# Nanobody design against a bacterial HTH tetR-type domain-containing protein

The target is a bacterial HTH tetR-type domain-containing protein.

Target sequence: MTEPTDQNLTKGARTAARIMDVAESLFAEQGYEGTSLRQIAAGAGIQEPGLYNHFGSKQGLYEAVLFRGLNPMAEAMTERLGAAVGLRDYTDLPAKMTDLLLEHPQMAALFHQALQGNADSVGNQLVQGWLDNLFIQGMASIEHMGGAESDKETLALNVIAMFNLVTGYFLSTRIFESLVDGDITSSDNVRRQKILLRKVIRAMLIN

Starting nanobody, numbered sequentially along the chain: EVQLVESGGGVVQPGGSLRLSCVASRITLSRKFMAWYRQTPGNQRDWLATILSGGTTEYADSVKGRFTVSRDNAKNTVYLQMNSLRPEDTALYYCRDFLGNYWGQGTLVTVSS

Backbone model:
């Protein structure tokens, strides 16, 4: 008979994770406004009052879903800040973000929904903060190289373009299947995508 | 300019407790996701805990159950309560605006007998 530990949290903690999984899918498919707590509770196999025991509001649940998707990316970016990093580490970020999004591919839709929302919304500010951080790291990488420089406007457009290439890949499953009758997220296609991302970002930074 | 100042570090014996503080200027913490990290020499910074804008908290497995993040909006301050401290918790501790570029200076915690 195994004894529960603090690390082996209650059935309530597992239920919270299931609620977030359902919410992530529904938010991605129907958007924030088109998703109700009733739908999420039904998908998670609980009653709506049970959902409130885990999350205080639809907004709170949405924030938790965004945090779960964004935190691994924040950690990957923090690895660059906490060490002396060169151009290679910065140009590998899109490939690392592709791997992180493979674990939660529906987050790409949520990032785009957040970016299109009100500027004051938590989602918009989080995604903007992420892109701001990538912009600042890009400026530092160019300065470290001492080489070809682009103006701030060009770097901003490049960061936006790389964001769209990384996330757009996960939004393109149906189009890819239509074009070549294949799975865009197969290991071979992930490899092809990473090669493309590295070529593009190197061209943007090195010239 | 935004500044984050950590304090409350010190030397403590194994099993002891410390409470870290992170005070902000020129940014209102009450509507931010605020995170705590730590760094040991020669290693990258490890995420520990985040408090979301609505008050929900998230923890790394390594500290879950021992550390508690909280916020005092009146003081524009975020706290990290650290209990049952172990020698491996020895590190420089930082607070951060989640995904932002604002870090504190760090406060040193040493756990030794």
């Amino acid at each position: 008979m195994t004894e529960p530990t603090d690390q082996n949290l209650t059935k309530g903690a597992r239920t919270a994770a299931r609620i977030m999984d359902v919410a992530e899918s529904l938010f991605a498919e129907q958007g924030y406004e088109g998703t109700s707590l009733r739908q999420i509770a039904a998908g998670a196999g609980i009653q709506e009052p049970g959902l409130y025991n885990h999350f205080g509001s639809k907004q709170g649940l949405y924030e938790a879903v965004l945090f779960r998707g964004l935190n691994p990316m924040a950690e990957a970016m923090t690895e660059r800040l906490g060490a002396a990093v060169g151009l290679r580490d910065y140009t590998d970020l899109p490939a690392k973000m592709t791997d992180l999004l493979l674990e939660h591919p529906q987050m790409a839709a949520l990032f785009h929904q957040a970016l299109q929302g009100n500027a004051d919304s938590v989602g918009n500010q989080l995604v903007q903060g992420w892109l701001d951080n990538l912009f600042i790291q890009g400026m530092a990488s160019i300065e470290h190289m001492g080489g070809a420089e682009s103006d701030k406007e060009t770097l901003a457009l490049n960061v936006i373009a790389m964001f769209n290439l990384v996330t757009g890949y996960f939004l393109s499953t149906r189009i890819f299947e239509s074009l070549v009758d294949g799975d865009i997220t197969s290991s071979d296609n992930v490899r092809r995508q990473k090669i493309l991302l590295r070529k593009v970002i190197r061209a943007m930074l090195i010239n | 300019e935004v500044q984050l100042v950590e304090s409350g570090g010190g030397v403590v014996q194994p099993g002891g407790s410390l409470r870290l503080s992170c005070v902000a200027s020129r940014i209102t913490l009450s509507r931010k996701f605020m995170a705590w990290y730590r760094q040991t020499p020669g290693n990258q910074r490890d995420w520990l805990a985040t408090i979301l804008s609505g008050g929900t908290t998230e923890y790394a497995d390594s500290v879950k159950g021992r550390f508690t993040v909280s916020r005092d909006n009146a003081k524009n301050t975020v706290y990290l309560q650290m209990n049952s401290l172990r020698p491996e918790d020895t590190a420089l501790y930082y607070c951060r605006d989640f995904l932002g570029n604002y870090w504190g200076q760090g406060t040193l915690v040493t756990v030794s007998s």

All structures and outcomes here are model predictions, not laboratory measurements.

## 1. Binder positions 98 and 101

The first candidate changes phenylalanine 98 to tryptophan and asparagine 101 to arginine, both in CDR3. It is a better predicted binder and becomes the parent sequence. Trp98 keeps the old ring's contacts with target Phe67, Leu70, Asn71 and Leu126, loses Ala74, and adds a hydrogen bond to Asn71, which phenylalanine's side chain cannot form. Arg101 still lies against target Ile136 and gains a salt bridge to Asp132. Either new polar contact could contribute.

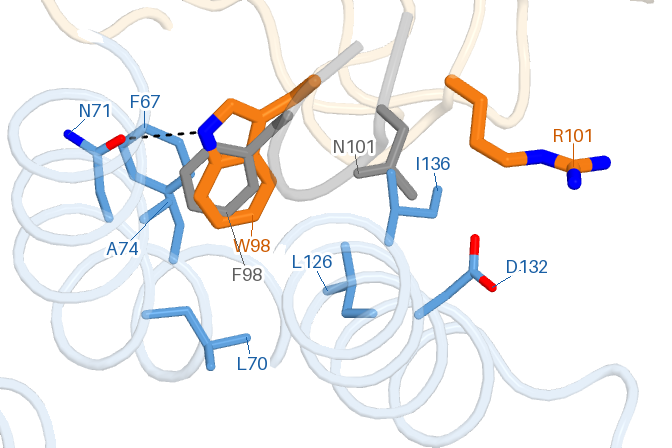
Phenylalanine 98 to tryptophan and asparagine 101 to arginine near target Phe67, Asn71, Asp132 and Ile136, with old side chains gray, new ones orange and target residues blue. Only one of the repeated predictions is pictured each time, with dashes for its possible hydrogen bonds; a bond that most other predictions lack is treated as absent in the text.

## 2. Binder position 96

Changing arginine 96 to lysine in CDR3 leaves computed binding essentially level, and the parent sequence stays. Both positively charged side chains only graze target Asn133, so the exchange probably matters little. Framework Gln44 gains a hydrogen bond to the backbone of target Glu79, without evident benefit.

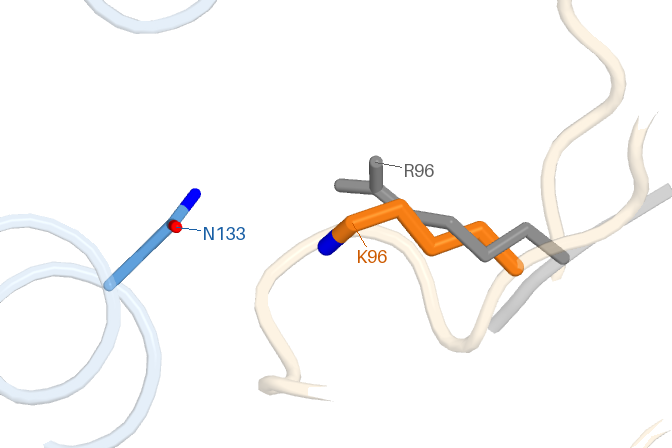
Arginine 96 to lysine beside target Asn133.

## 3. Binder positions 52 and 58

In CDR2, leucine 52 changes to lysine and glutamate 58 to arginine. The candidate is far less likely to bind, by the model, and is dropped. In the parent sequence, Leu52 rests on target Glu63, Ala64 and Phe67, and Glu58 also touches Phe67. The candidate cannot be placed reliably, so its contacts are unknown. Long, positively charged side chains may suit this partly nonpolar surface poorly, despite the nearby glutamate.

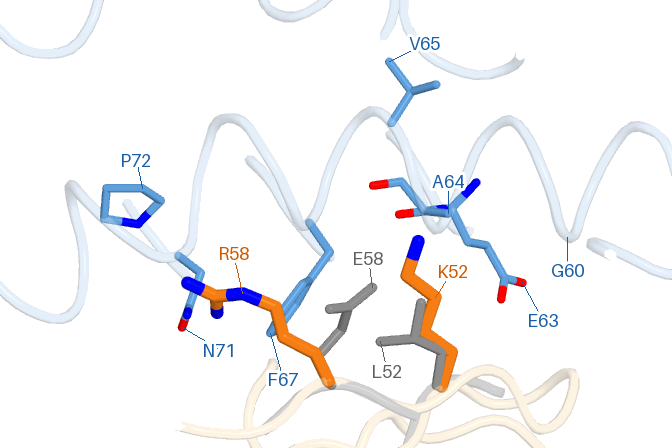
Leucine 52 to lysine and glutamate 58 to arginine, overlaid on the parent sequence's pose near target Glu63, Ala64 and Phe67.

## 4. Binder position 58

With glutamate 58 changed to methionine in CDR2, computed binding goes up, and this candidate is the new parent sequence. Glutamate touches only target Phe67, whereas methionine also reaches Met20 and Ala64. A flexible, uncharged side chain plausibly fits this hydrophobic patch better than a carboxylate does. The gain comes even though binder Arg101 loses its salt bridge to target Asp132.

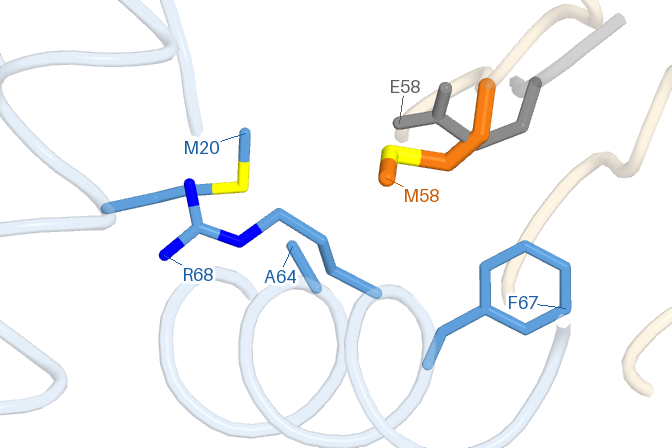
Glutamate 58 to methionine among target Met20, Ala64, Phe67 and Arg68.

## 5. Binder positions 52 and 99

Leucine 52 to tyrosine in CDR2, together with leucine 99 to tyrosine in CDR3, is predicted to impair binding severely. The parent sequence is retained. Its Leu52 covers target Glu63, Ala64 and Phe67, while Leu99 contacts Leu126 and Gly129 and hydrogen-bonds to Asn133 through its backbone. The model finds no dependable arrangement for the candidate. An aromatic ring may be too bulky at either site.

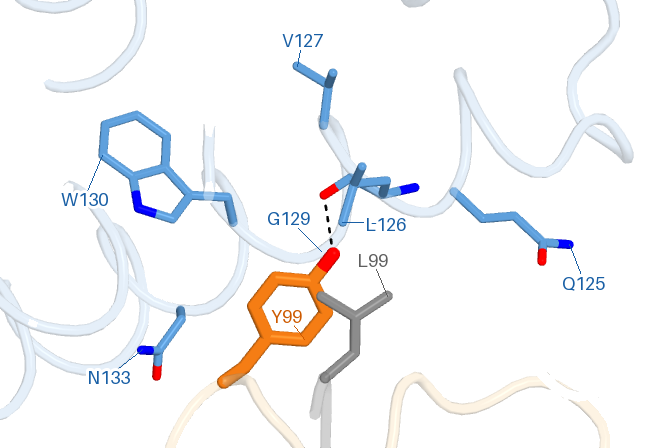
Leucine 99 to tyrosine near target Leu126, Gly129 and Asn133.

## 6. Binder positions 33 and 99

This candidate changes phenylalanine 33 to valine in CDR1 and leucine 99 to methionine in CDR3. It is about equal by the score and is not adopted. Phe33 contacts target Glu63, Phe67 and Leu126, but the smaller valine only brushes the latter two. Met99 keeps target Leu126 and Gly129 and adds Gln125, without the backbone hydrogen bond to Asn133. Binder Leu52 also loses target Ala64. Both positions remain hydrophobic, which may explain the tolerance.

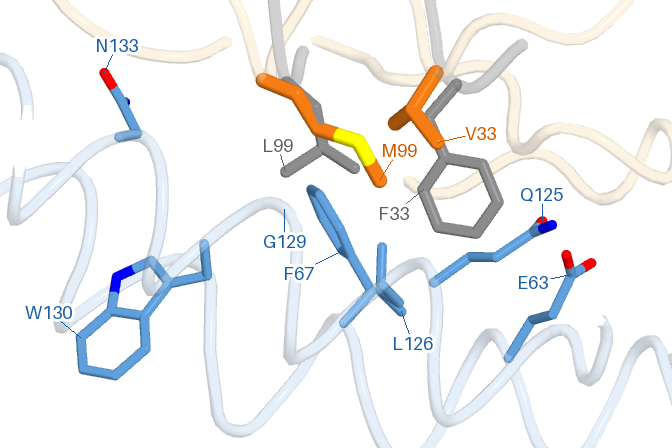
Leucine 99 to methionine and phenylalanine 33 to valine near target Phe67, Gln125, Leu126 and Gly129.

## 7. Binder positions 58 and 99

Methionine 58 reverts to glutamate in CDR2, and leucine 99 changes to lysine in CDR3. The result is a much poorer predicted binder and is discarded. Glu58 holds target Phe67 but gives up Met20 and Ala64, undoing the gain of candidate 4. Lys99 preserves leucine's contacts with target Leu126 and Gly129 and the backbone bond to Asn133. Its charge beside a nonpolar surface may add a further cost.

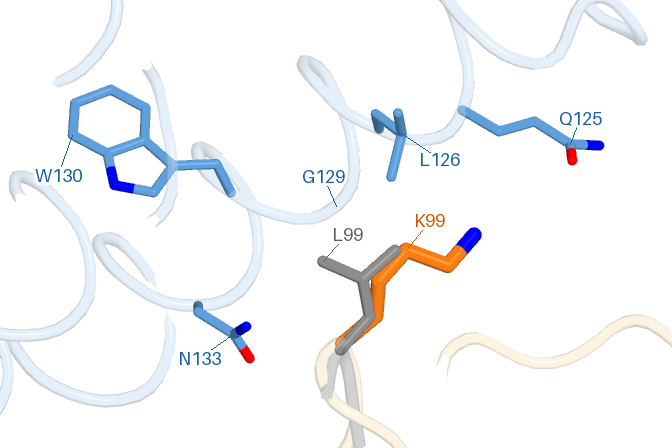
Leucine 99 to lysine beside target Leu126, Gly129 and Asn133.

## 8. Binder positions 33 and 101

Phenylalanine 33 to valine in CDR1 is paired with arginine 101 to asparagine in CDR3. The candidate is superior by the score and takes over as the parent sequence. Val33 keeps target Phe67 but loses Glu63 and Leu126. Asn101, the starting residue, leaves target Ile136 and sits at the fringe of Asn133 and Gln137. These reduced contacts do not explain the gain, and neither change is tested alone.

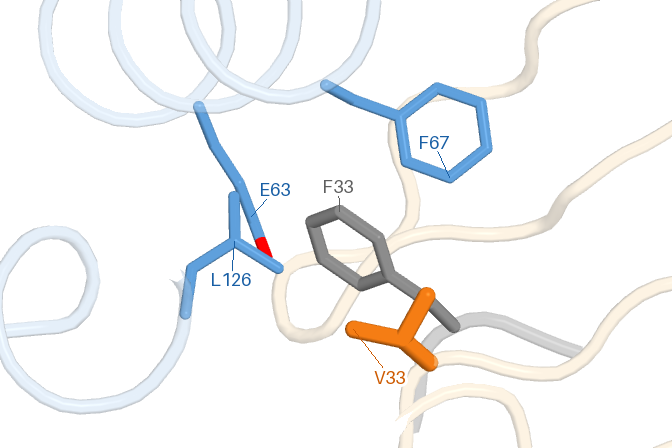
Phenylalanine 33 to valine near target Glu63, Phe67 and Leu126.

## 9. Binder positions 56 and 99

When threonine 56 changes to serine in CDR2 and leucine 99 to proline in CDR3, computed binding goes down, so the parent sequence stands. Serine lacks threonine's methyl group and trades contact with Phe55, in a target loop, for a glancing approach to Gly60. Pro99 keeps target Gly129 and the backbone bond to Asn133 but exchanges Leu126 for Trp130. Either lost hydrophobic contact may outweigh a new backbone hydrogen bond from binder Gly54 to target Glu63.

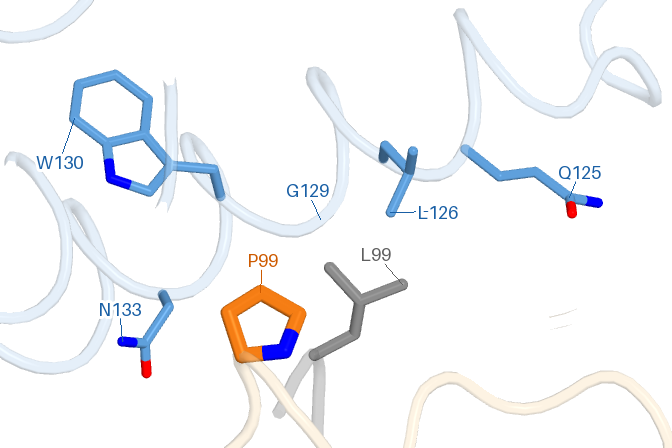
Leucine 99 to proline near target Leu126, Gly129, Trp130 and Asn133.

## 10. Binder positions 50 and 99

Changing threonine 50 to glutamate in CDR2 and leucine 99 to isoleucine in CDR3 gives a candidate far inferior by the score, which is set aside. Glu50 touches target Phe67, as threonine does, but brings a negative charge to an aromatic surface, probably at a cost. Ile99 retains target Leu126 and loses Gly129 and the bond to Asn133. Binder Asn101 settles against target Asn133, while Met58 loses Met20.

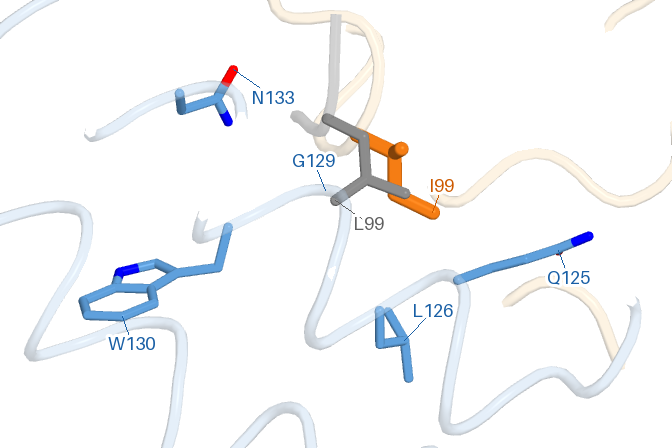
Leucine 99 to isoleucine near target Leu126, Gly129 and Asn133.

## 11. Binder positions 96 and 99

Within CDR3, arginine 96 changes to phenylalanine and leucine 99 to aspartate. The pair is predicted to impair binding and is not kept. Neither residue at 96 engages the target consistently. Short, charged Asp99 only skims target Gln125, Leu126 and Gly129, losing leucine's packing and the bond to Asn133, a plausible source of the decline.

Elsewhere, binder Trp98 loses its hydrogen bond to target Asn71, Met58 loses Met20, and Val33 moves from Phe67 to Leu126. New contacts from binder Trp47 to target Glu75 and binder Gly54 to target Glu63 apparently do not compensate.

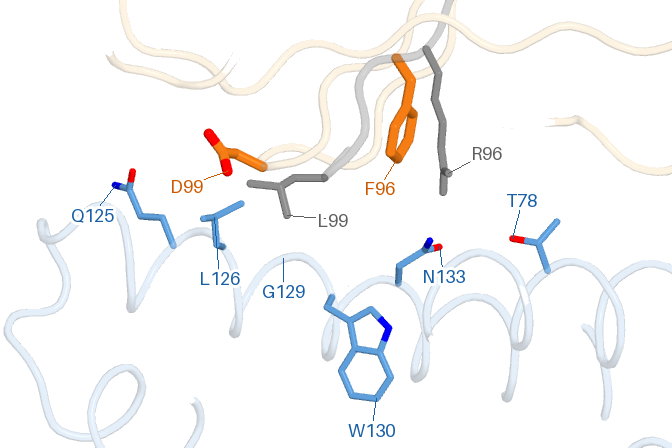
Leucine 99 to aspartate and arginine 96 to phenylalanine, with target Thr78, Gln125, Leu126, Gly129 and Asn133.

## 12. Binder position 50

Threonine 50 to asparagine, alone in CDR2, makes the nanobody much less likely to bind, by the model. The parent sequence remains in place. Both residues contact target Phe67, but binder Leu99 now loses target Leu126. The contacts only partly explain so large a drop. Threonine's compact branch and methyl group may fit the aromatic ring better than a polar amide does.

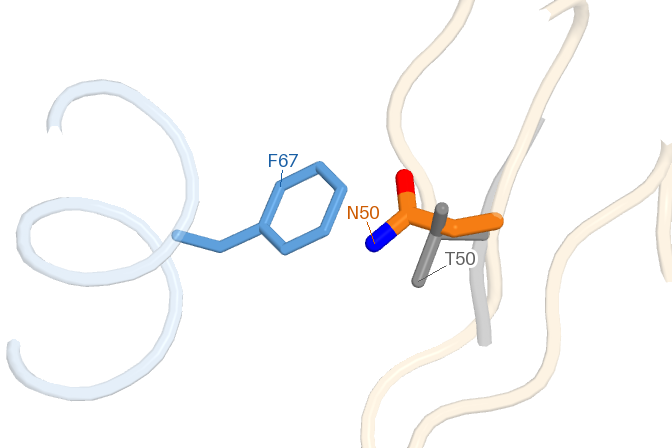
Threonine 50 to asparagine beside target Phe67.

## 13. Binder positions 33 and 50

Valine 33 changes to isoleucine in CDR1 and threonine 50 to tyrosine in CDR2. Computed binding goes down sharply, and neither change is carried forward. Both positions still touch target Phe67, and Tyr50 adds hydrogen bonds to Asn71 and Glu75. However, the nanobody shifts on the target. Binder Leu99 gains target Trp130, while in the framework Trp47 loses Phe67 and Asn71, and Gln44 loses Glu79. The large tyrosine may make its bonds at the expense of the surrounding fit.

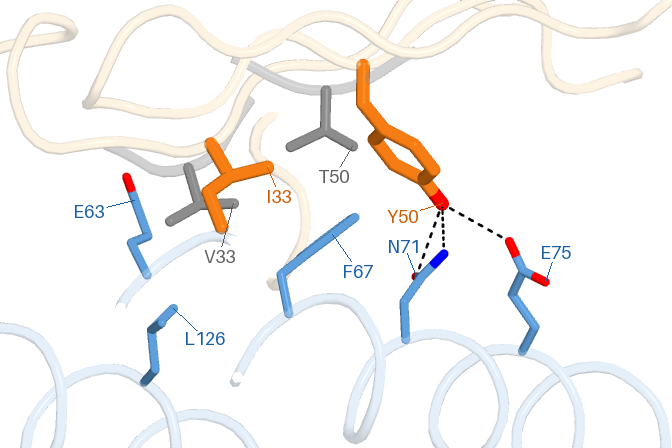
Threonine 50 to tyrosine and valine 33 to isoleucine near target Phe67, Asn71 and Glu75.

## 14. Binder position 52

Leucine 52 to tyrosine in CDR2, now on its own, yields a far poorer predicted binder and is rejected. Leucine fits against target Glu63, Ala64 and Phe67, whereas tyrosine leaves the complex without a reliable placement. This change could by itself account for the outcome of candidate 5. The site appears to favor a medium-sized aliphatic side chain.

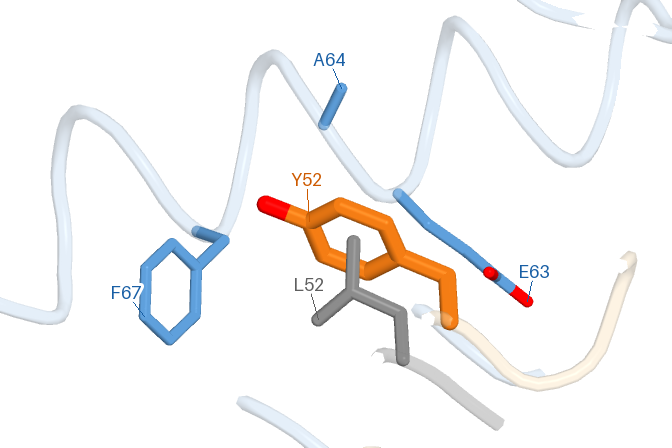
Leucine 52 to tyrosine near target Glu63, Ala64 and Phe67.

## 15. Binder positions 31 and 32

In CDR1, arginine 31 changes to glycine and lysine 32 to arginine. The candidate is about as likely to bind, by the model, and the parent sequence is unchanged. Neither position has lasting contact with the target before or after, which probably explains the indifference. Neighboring Val33 loses target Phe67 with no apparent penalty.

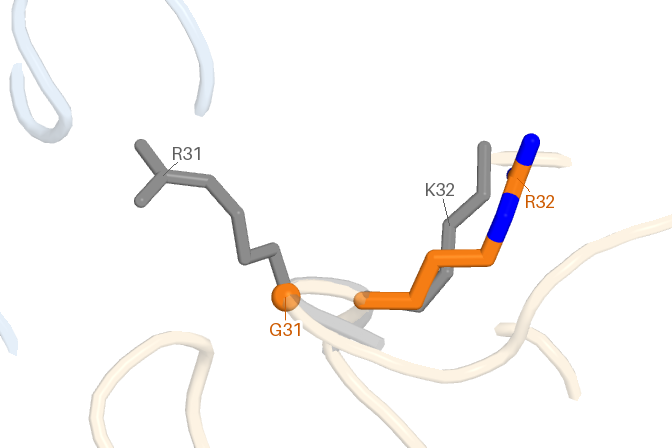
Arginine 31 to glycine and lysine 32 to arginine, with no target residue near enough to draw.

## 16. Binder position 99

Leucine 99 to isoleucine, alone in CDR3, is predicted to leave binding much the same and is not adopted. The similarly sized hydrophobic residue keeps target Leu126 and the backbone bond to Asn133, exchanging Gly129 for Gln125. Binder Asn101 also gains contact with target Asn133. This tolerance points to Glu50 as the main liability in candidate 10.

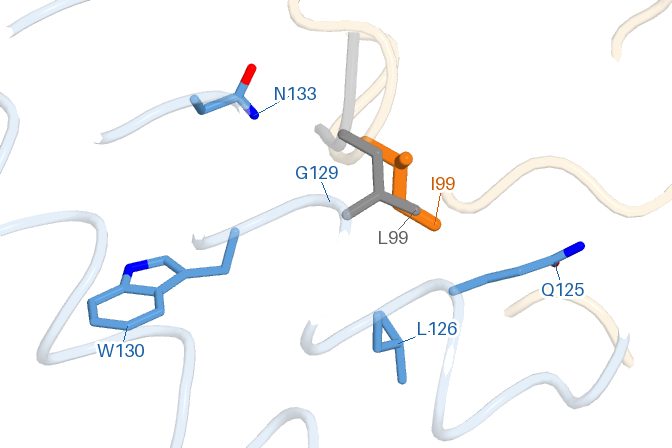
Leucine 99 to isoleucine beside target Gln125, Leu126, Gly129 and Asn133.

## Final design and target preferences

Candidate 8 is the best overall, a far better predicted binder than the starting nanobody, with a confidently modelled interface. Its net changes are phenylalanine 33 to valine, glutamate 58 to methionine and phenylalanine 98 to tryptophan.

Final sequence: EVQLVESGGGVVQPGGSLRLSCVASRITLSRKVMAWYRQTPGNQRDWLATILSGGTTMYADSVKGRFTVSRDNAKNTVYLQMNSLRPEDTALYYCRDWLGNYWGQGTLVTVSS

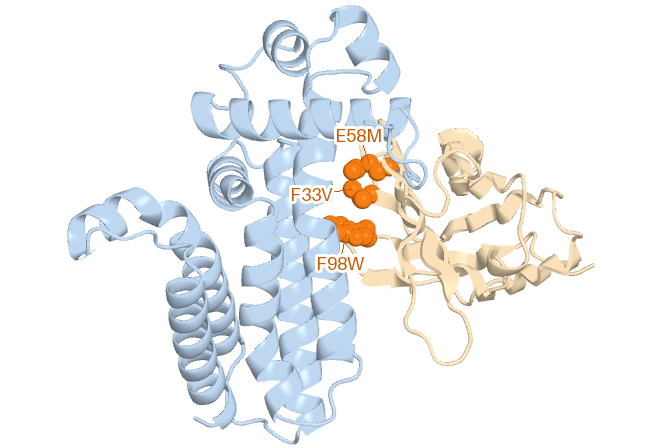
The final complex, with the target pale blue, the binder pale orange and side chains that differ from the start as orange spheres.

The predictions favor a close, largely hydrophobic fit around the target's helical Phe67, supplied by binder Val33, Trp47, Thr50, Leu52, Met58 and Trp98. Position 50 does best with compact threonine, 52 with leucine, and 58 with methionine reaching target Met20 and Ala64. Binder Ser53 hydrogen-bonds to target Glu63, and Trp98 combines aromatic packing with a bond to target Asn71, although its benefit is not isolated. Position 99 suits leucine or isoleucine against target Leu126, and apparently methionine too. Binder positions 31, 32 and 96 appear to contribute little.

The predictions argue against asparagine, glutamate or tyrosine at 50, tyrosine at 52, and glutamate at 58. Charged residues at 52 or 99, arginine at 58 and proline at 99 also look unfavorable, though each appears only alongside another change. Added hydrogen bonds are not expected to help if they displace the packing around target Phe67.